The target is the dual-action ribosomal maturation protein DarP from Thiothrix sp., or possibly one domain of it: MHNTDADEDDADYISRSVDKRVAEAAQKLGERLAALRPEQLARLELPENLHDAIMQLRQLSSNGALRRQRQYIGKLMRGVEREPIEAQLAQWEVARKVEVVQFQRLERWRDRLLQQDRALEELLAIYPGLDVQHVRNLIRNARRQQERNQPPKSSRELFRYLTQLAAGKGD

The starting binder is a helical miniprotein of 73 residues: MTPEEQAEWVAKVVKEYGKDPEEIALLAILLLQTIPRVKSLPKGSKEEKALIKEAKALIKELKALIKQFKENQ

Backbone model:
């Protein structure tokens, strides 16, 4: 007596396709969690077995052990509500990107100040209380250090001063 | 705007317009983070005045980036 697949219907096919997408999403999320620092992972308050499985992954060195542990984590992830975890990770990523954009904004100002004489006038329009003589001195010294292949002490000090201006401390 | 709303908004901007305006959205979030910091400081303080200037600087830079984005469409 044979069991046949003739009794499977479109609902079974649709269910298996959804399960595959869910398993792939769970695996991908598990990999993102494994990349977190331990203190970030702790803040998610994951079920203890999932948290421990992710922490154990960090101790494995063979490709086979890593693959098996990742599969196990993926299995555990299917039993967890993924949406709150994904939302928290997205919030942290945006916060990180905002910090990067601020850093890049200040780097561009430093570079413009060193390359363009008009940049100081533009910066002063934004920060009218900045110490113009201090910034001019830093620009002049940074250009000289670059021309002489000296350590870029004044360029780094200029960046620090711009950071203070952006934080509201450089007036 | 909560951190969750910020993340949803950035994702929506990138999905609808691509990566080009992502910096604009991130700078807008930086600006929005400045508002509660200003409110937490004593009125009239040196620190409050400095943060208000930073907010104005961010607005000016944001307007410039939006103008550049529109010109490149």
């Amino acid at each position: 007596m044979h069991n046949t697949d003739a009794d499977e219907d479109d609902a079974d096919y649709i269910s298996r396709s959804v399960d595959k997408r869910v398993a792939e999403a769970a695996q991908k999320l598990g990999e993102r969690l494994a990349a977190l620092r331990p203190e970030q992972l702790a803040r998610l308050e994951l079920p203890e077995n999932l948290h421990d499985a992710i922490m154990q992954l960090r101790q494995l060195s063979s490709n086979g052990a890593l693959r098996r542990q990742r599969q196990y984590i993926g299995k555990l992830m299917r039993g967890v509500e993924r949406e709150p975890i994904e939302a928290q990770l997205a919030q942290w990523e945006v916060a990180r990107k905002v910090e990067v954009v601020q850093f890049q904004r200040l780097e561009r100002w430093r570079d413009r100040l060193l390359q363009q004489d008009r940049a100081l006038e533009e910066l002063l329009a934004i920060y009218p209380g900045l110490d113009v003589q201090h910034v001019r001195n830093l620009i002049r010294n940074a250009r000289r250090q670059q021309e002489r292949n000296q350590p870029p002490k004044s360029s780094r000090e200029l960046f620090r001063y711009l950071t203070q201006l952006a934080a509201g401390k450089g007036d | 705007m909560t951190p969750e709303e910020q993340a949803e908004w950035v994702a929506k901007v990138v999905k609808e317009y691509g990566k080009d305006p992502e910096e604009i959205a991130l700078l807008a979030i930086l600006l929005l983070q400045t508002i509660p910091r200003v409110k937490s400081l004593p009125k009239g303080s040196k620190e409050e005045k400095a943060l208000i200037k930073e907010a104005k600087a961010l607005i000016k830079e944001l307007k410039a980036l939006i103008k550049q984005f529109k010109e490149n469409q």

The site on the target begins with a helical face, where the nonpolar A90, V94, V98 and V101 lie among the polar Q91 and Q102 and the basic K97, R105 and R108. Beside it are I126, the loop residues Y127 and P128, and the end of the chain, which runs from L165, A166 and A167 in a helix to a tail spanning G168 to D171. The binder's first helix meets the target around Q91 and V94, its second lies along K97 to Q102, and its third passes R105, I126 and A166.

All the structures and binding effects described here come from computation, and none from measurement. Each design is compared with the parent sequence, meaning the best one found up to that point.

The predicted verdict on L26F in the binder is much weaker binding. In the parent sequence, L26 projects from the second helix against the target's K97, V98 and V101, where a branched aliphatic side chain complements two valines and the hydrocarbon stem of a lysine. Phenylalanine is also hydrophobic, but it is larger, flat and less adaptable. The variant cannot be placed reliably on the target, so overcrowding by the ring is only an inference. Leucine stays.

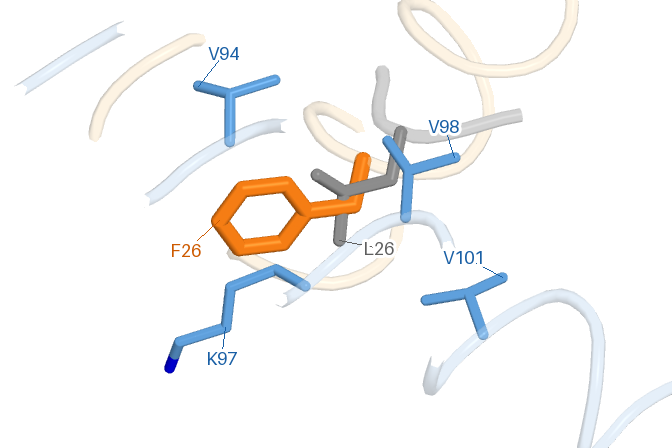
L26F beside the target's V94, K97, V98 and V101, with the old side chain in gray, the new one in orange and target residues in blue. Throughout, dashed lines are the polar contacts of just the one model drawn; only those that persist from model to model count as bonds in the text.

E61A seems, by prediction, to diminish affinity. The binder's E61, on the third helix, rests against the target's R105, forms a salt bridge with it and accepts a hydrogen bond from the target's W109. Alanine has neither the reach nor the charge for these roles, and the modelled complex becomes uncertain. The mutation is discarded.

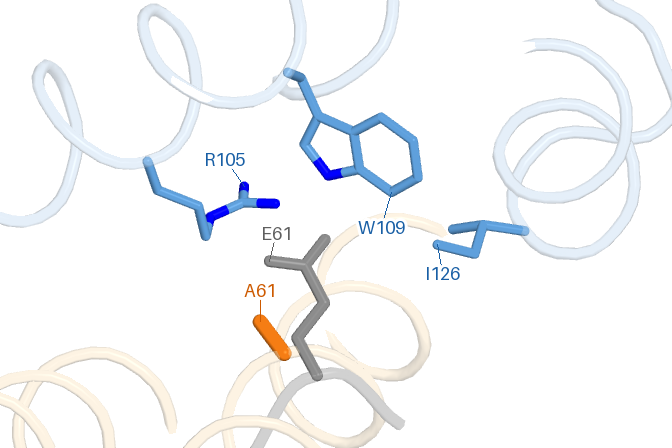
E61A, shown with the target's R105, W109 and I126.

Where E61L is made, the binder's computed affinity falls steeply. Leucine has roughly the bulk of glutamate and could in principle lie along the target's R105, but it cannot pair with the charge or accept a hydrogen bond from W109. Again no dependable binding arrangement emerges. Since both a small and a larger nonpolar residue do worse here, the carboxylate is probably what matters, and E61 remains.

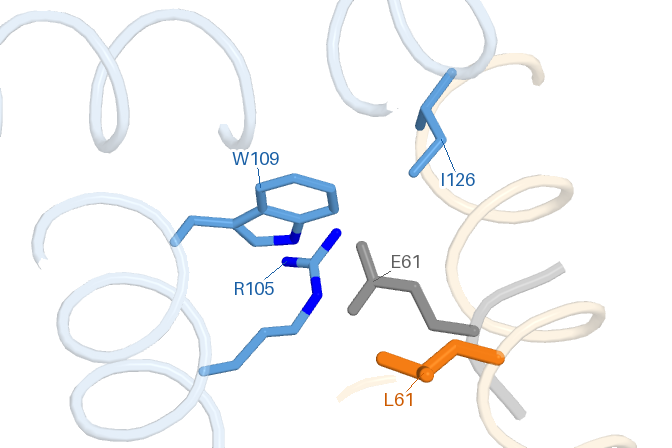
E61L laid onto the parent's pose, with the target's R105, W109 and I126.

The E22D+L51F variant is predicted to bind the target far worse and is dropped. The binder's E22, early in the second helix, lies against the target's K97 and forms a salt bridge with it, while L51, on the third helix, has no consistent partner. Aspartate keeps the charge but shortens the reach, and phenylalanine adds bulk. The variant's position on the target is unresolved, and either mutation, or both, could be responsible.

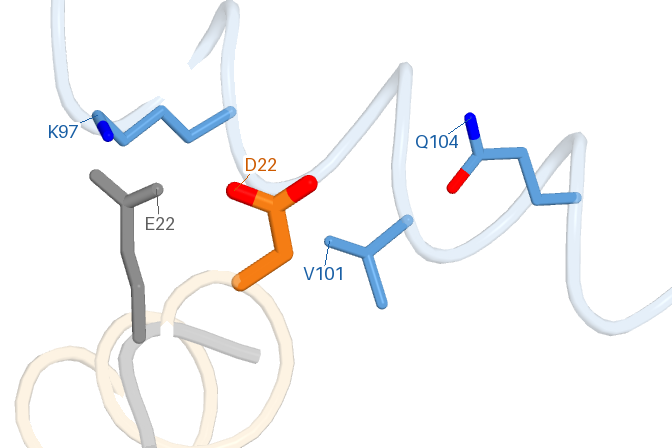
E22D, shown with the target's K97, V101 and Q104.

Variant A57Q behaves as an improved binder in the calculations. Position 57 of the binder, one helical turn from E61, touches the target's I126 both as alanine and as glutamine. The longer side chain may cover more of the isoleucine while leaving its amide in water, although no new partner appears to account for the gain. A57Q enters the parent sequence.

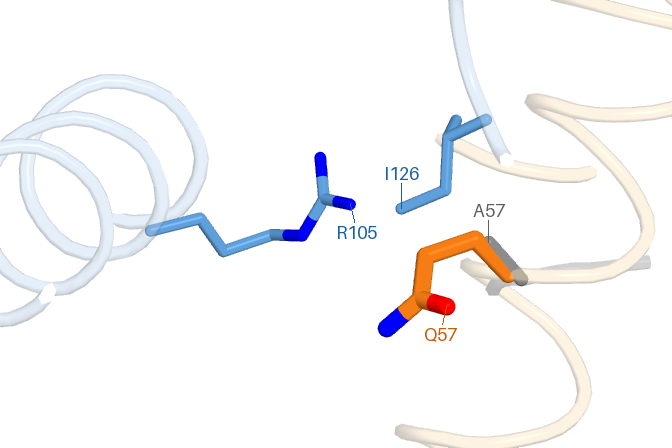
A57Q with the target's R105 and I126, the old binder laid onto the new pose.

With L26Y+E61G, the binder is expected to hold the target far less firmly. Tyrosine replaces the leucine that fits against the target's K97, V98 and V101. Glycine removes the salt bridge to the target's R105 and also tends to destabilize a helix. No trustworthy model of the complex results. The two effects cannot be separated, but the loss agrees with the earlier single mutations at both positions, and the pair is set aside.

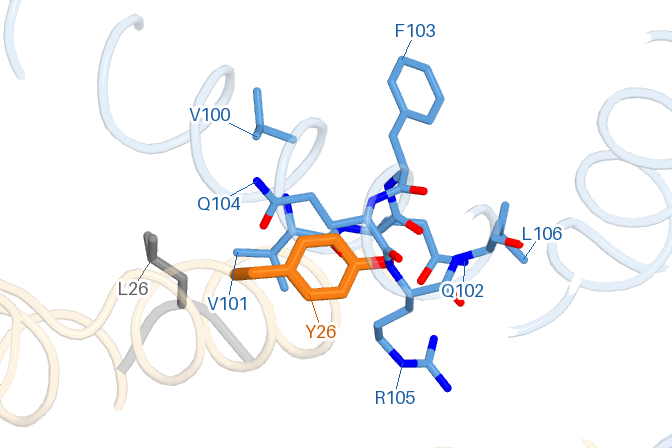
L26Y laid onto the parent's pose, with target residues V100 to L106.

For A50L in the binder, the computed verdict is weaker binding. A50, on the third helix, only grazes the target's I126, whereas leucine settles against the target's A125. An added hydrophobic contact might look favorable, and the contacts alone do not explain the loss. Perhaps the larger side chain fits poorly with the helix lying as it does in this parent. The mutation is not carried forward from this design.

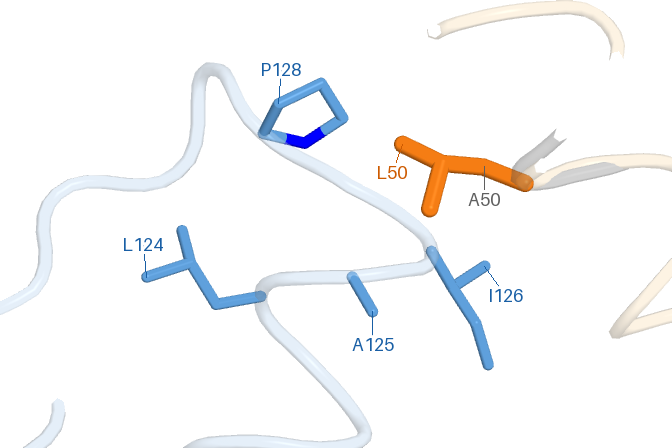
A50L with the target's L124, A125, I126 and P128, the old binder laid onto the new pose.

K53G appears to enhance predicted affinity greatly. The binder's K53 makes only glancing contact with the target's A125, I126 and P128, and glycine retains just a faint touch on I126. Elsewhere on the third helix, the binder's L51 now meets the target's G168. A plausible reading is that the long lysine obstructs a closer fit, and that removing it lets the helix settle toward the target's tail. If so, the benefit outweighs the usual cost of glycine in a helix. K53G joins A57Q in the parent sequence.

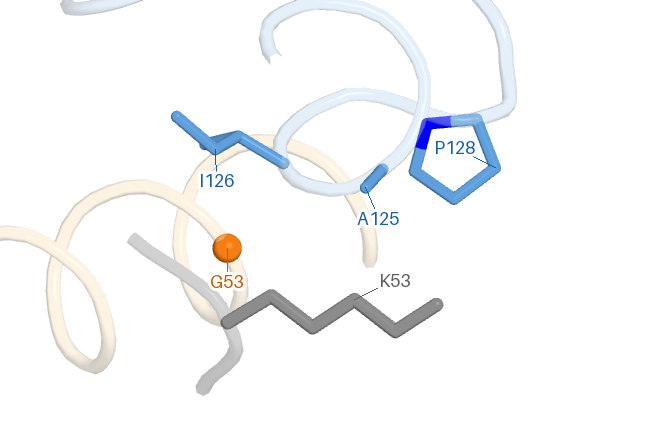
K53G, shown with the target's A125, I126 and P128.

Where L32D+A50L is introduced, the modelled affinity climbs. Position 32, on the binder's second helix, has no lasting target contact as either leucine or aspartate. A50 in this parent lies lightly against the target's Y127, L165 and G168, and leucine makes fuller contact with Y127, G168 and G170. The binder's K46 also reaches the target's D171, while its K19 sits near the like-charged K97 of the target.

Leucine at 50 thus has different neighbors than it had before K53G, which may explain why it now appears in a better design: an aromatic ring and exposed glycine backbone offer good surfaces for a nonpolar side chain. L32D is never tested alone, however, so the credit stays with the pair. Both mutations are carried forward.

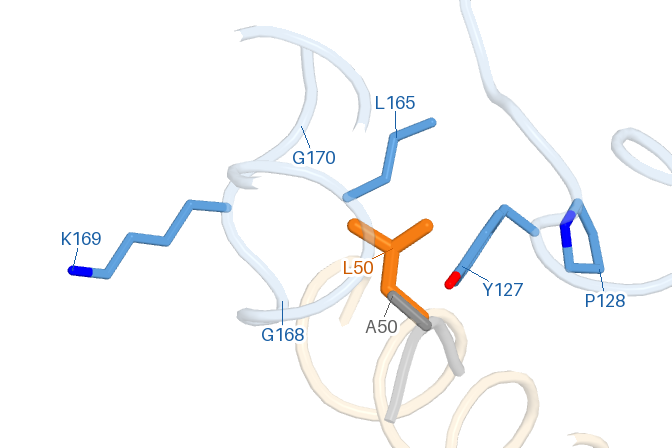
A50L, shown with the target's Y127, P128, L165, G168, K169 and G170.

The E47Y variant brings no clear gain or loss in predicted binding. The binder's E47 lies against the target's G168, and tyrosine extends that contact to K169. The binder's K19 also ceases to crowd the target's K97. Both changes look helpful, yet they yield no evident advantage, perhaps because extra contact at the exposed edge of a tail is worth little. The parent keeps E47.

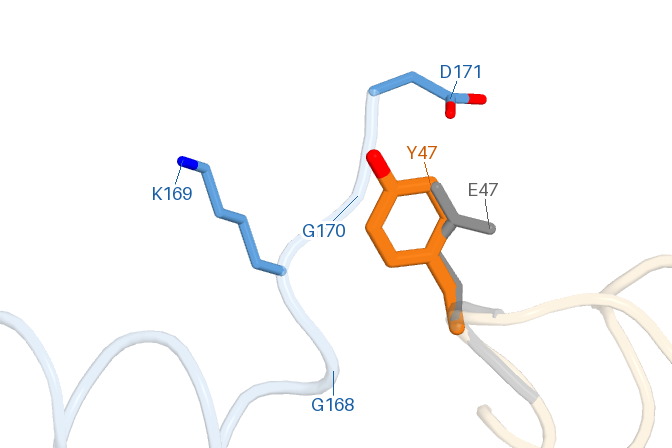
E47Y, shown with the target's G168, K169, G170 and D171.

Variant I59K is computed to bind about as well as the parent sequence. Position 59 of the binder lies between the interface residues L58 and E61 in sequence, but the twist of the helix gives it a different direction, and neither isoleucine nor lysine engages the target. This probably explains the tolerance of so large a chemical change. It is not adopted.

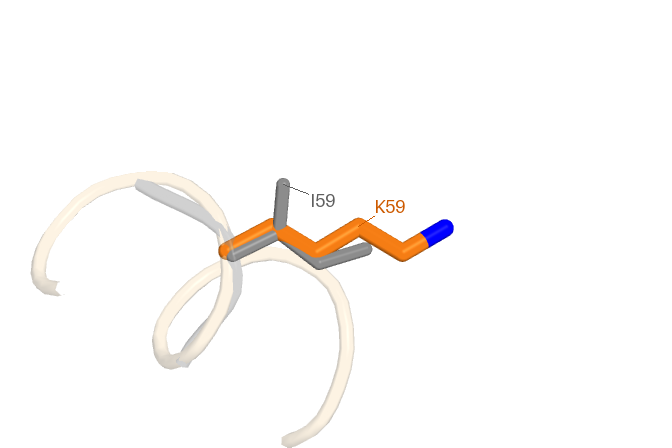
I59K, with no target residue close enough to be drawn.

With N72S, the binder is predicted to hold the target about as firmly as before. The mutation exchanges one small polar residue for another at the far end of the third helix, where neither has a regular partner on the target. The parent sequence is unchanged.

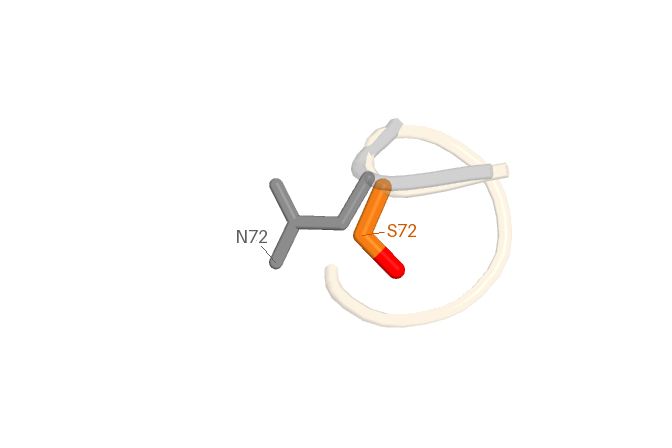
N72S, with no target residue within drawing range.

The modelled verdict on E48N in the binder is that binding holds steady. E48 adjoins the target-facing E47 on the third helix but makes no persistent contact itself, and neither does asparagine. Its negative charge seems to contribute little to recognition. With nothing gained, glutamate is retained.

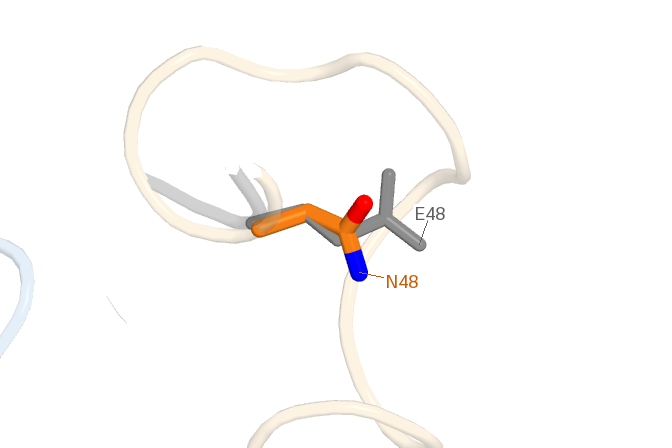
E48N, with no target residue near enough to show.

R37K seems to leave computed affinity essentially intact. The binder's R37, on the second helix, donates a hydrogen bond to the backbone of the target's A167. Lysine preserves the positive charge but is shorter and has fewer hydrogen-bond donors, and it makes no stable contact. The bond therefore appears dispensable, as exposed hydrogen bonds often are when water can replace them. The parent keeps its arginine.

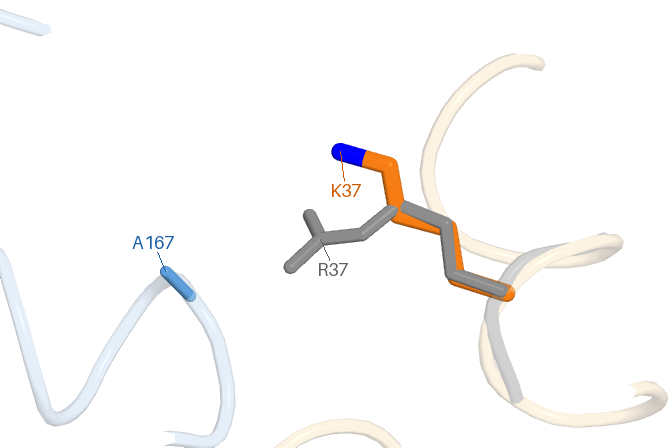
R37K, shown with the target's A167.

Where E54Y is made, predicted affinity slips. The binder's E54, in the middle of the third helix, forms a salt bridge with the target's R105, hydrogen-bonds to Y127 and touches A166. Tyrosine hydrogen-bonds to the target's Q102 and R105 and lies against Q102, Y127 and A166, and the binder's Q57 gains contact with the target's W109. However, the salt bridge and the hydrogen bond to Y127 are gone, and the binder's K46 and L51 lose their packing with the target's D171 and A167, respectively. The ring's new contacts apparently do not repay the lost charge pair and the looser hold on the end of the target chain. E54 stays.

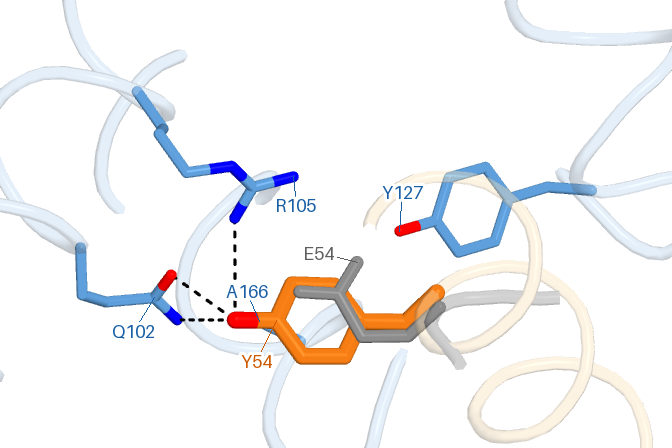
E54Y, shown with the target's Q102, R105, Y127 and A166.

The A11K+K12R variant is expected to bind much like its parent. Both positions are on the binder's first helix, next to the contact residue V10, but neither engages the target before or after mutation. The added positive charge seems too remote to matter, and the pair is not taken up.

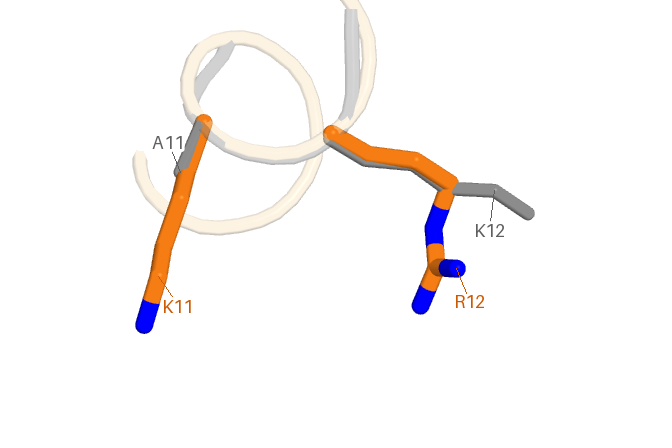
A11K+K12R, with no target residue close enough to appear.

The best design overall carries L32D+A50L+K53G+A57Q. It is predicted to bind far better than the starting binder, and its interface is modelled with confidence: MTPEEQAEWVAKVVKEYGKDPEEIALLAILLDQTIPRVKSLPKGSKEEKLLIGEAKQLIKELKALIKQFKENQ

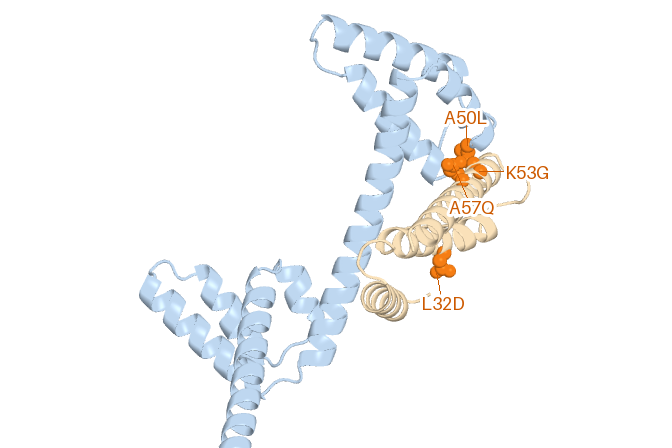
The whole final complex, with the target in pale blue, the binder in pale orange and the side chains that differ from the start as orange spheres.

The predictions favor a binder that covers the target's valine-rich helical face with aliphatic side chains. L26 lies against K97, V98 and V101, and both designs with an aromatic ring at that position fare far worse. The binder's L27, I29 and L30 complete the patch, with P3, A7 and V10 extending it toward the target's A90, Q91 and V94, although none of these is tested by mutation. The target's basic residues are best met by glutamates: E54 and E61 pair with R105, and every replacement tried at either position weakens predicted binding. E22 pairs with K97, though its individual importance is unresolved.

Along the third helix, the models prefer glycine to lysine at 53 and glutamine to alanine at 57, both beside the target's I126. They place L50 and L51 against the surface formed by the target's Y127, A167, G168 and G170, with K46 hydrogen-bonding to the backbone of the tail. Leucine at 50 is favored only in the design that also has G53 and D32. The mutations tried at binder positions 11, 12, 37, 47, 48, 59 and 72 make little computed difference. What the predictions chiefly discourage is an aromatic residue at 26, a return to lysine at 53, and giving up either carboxylate at the target's R105, even in exchange for broader contact.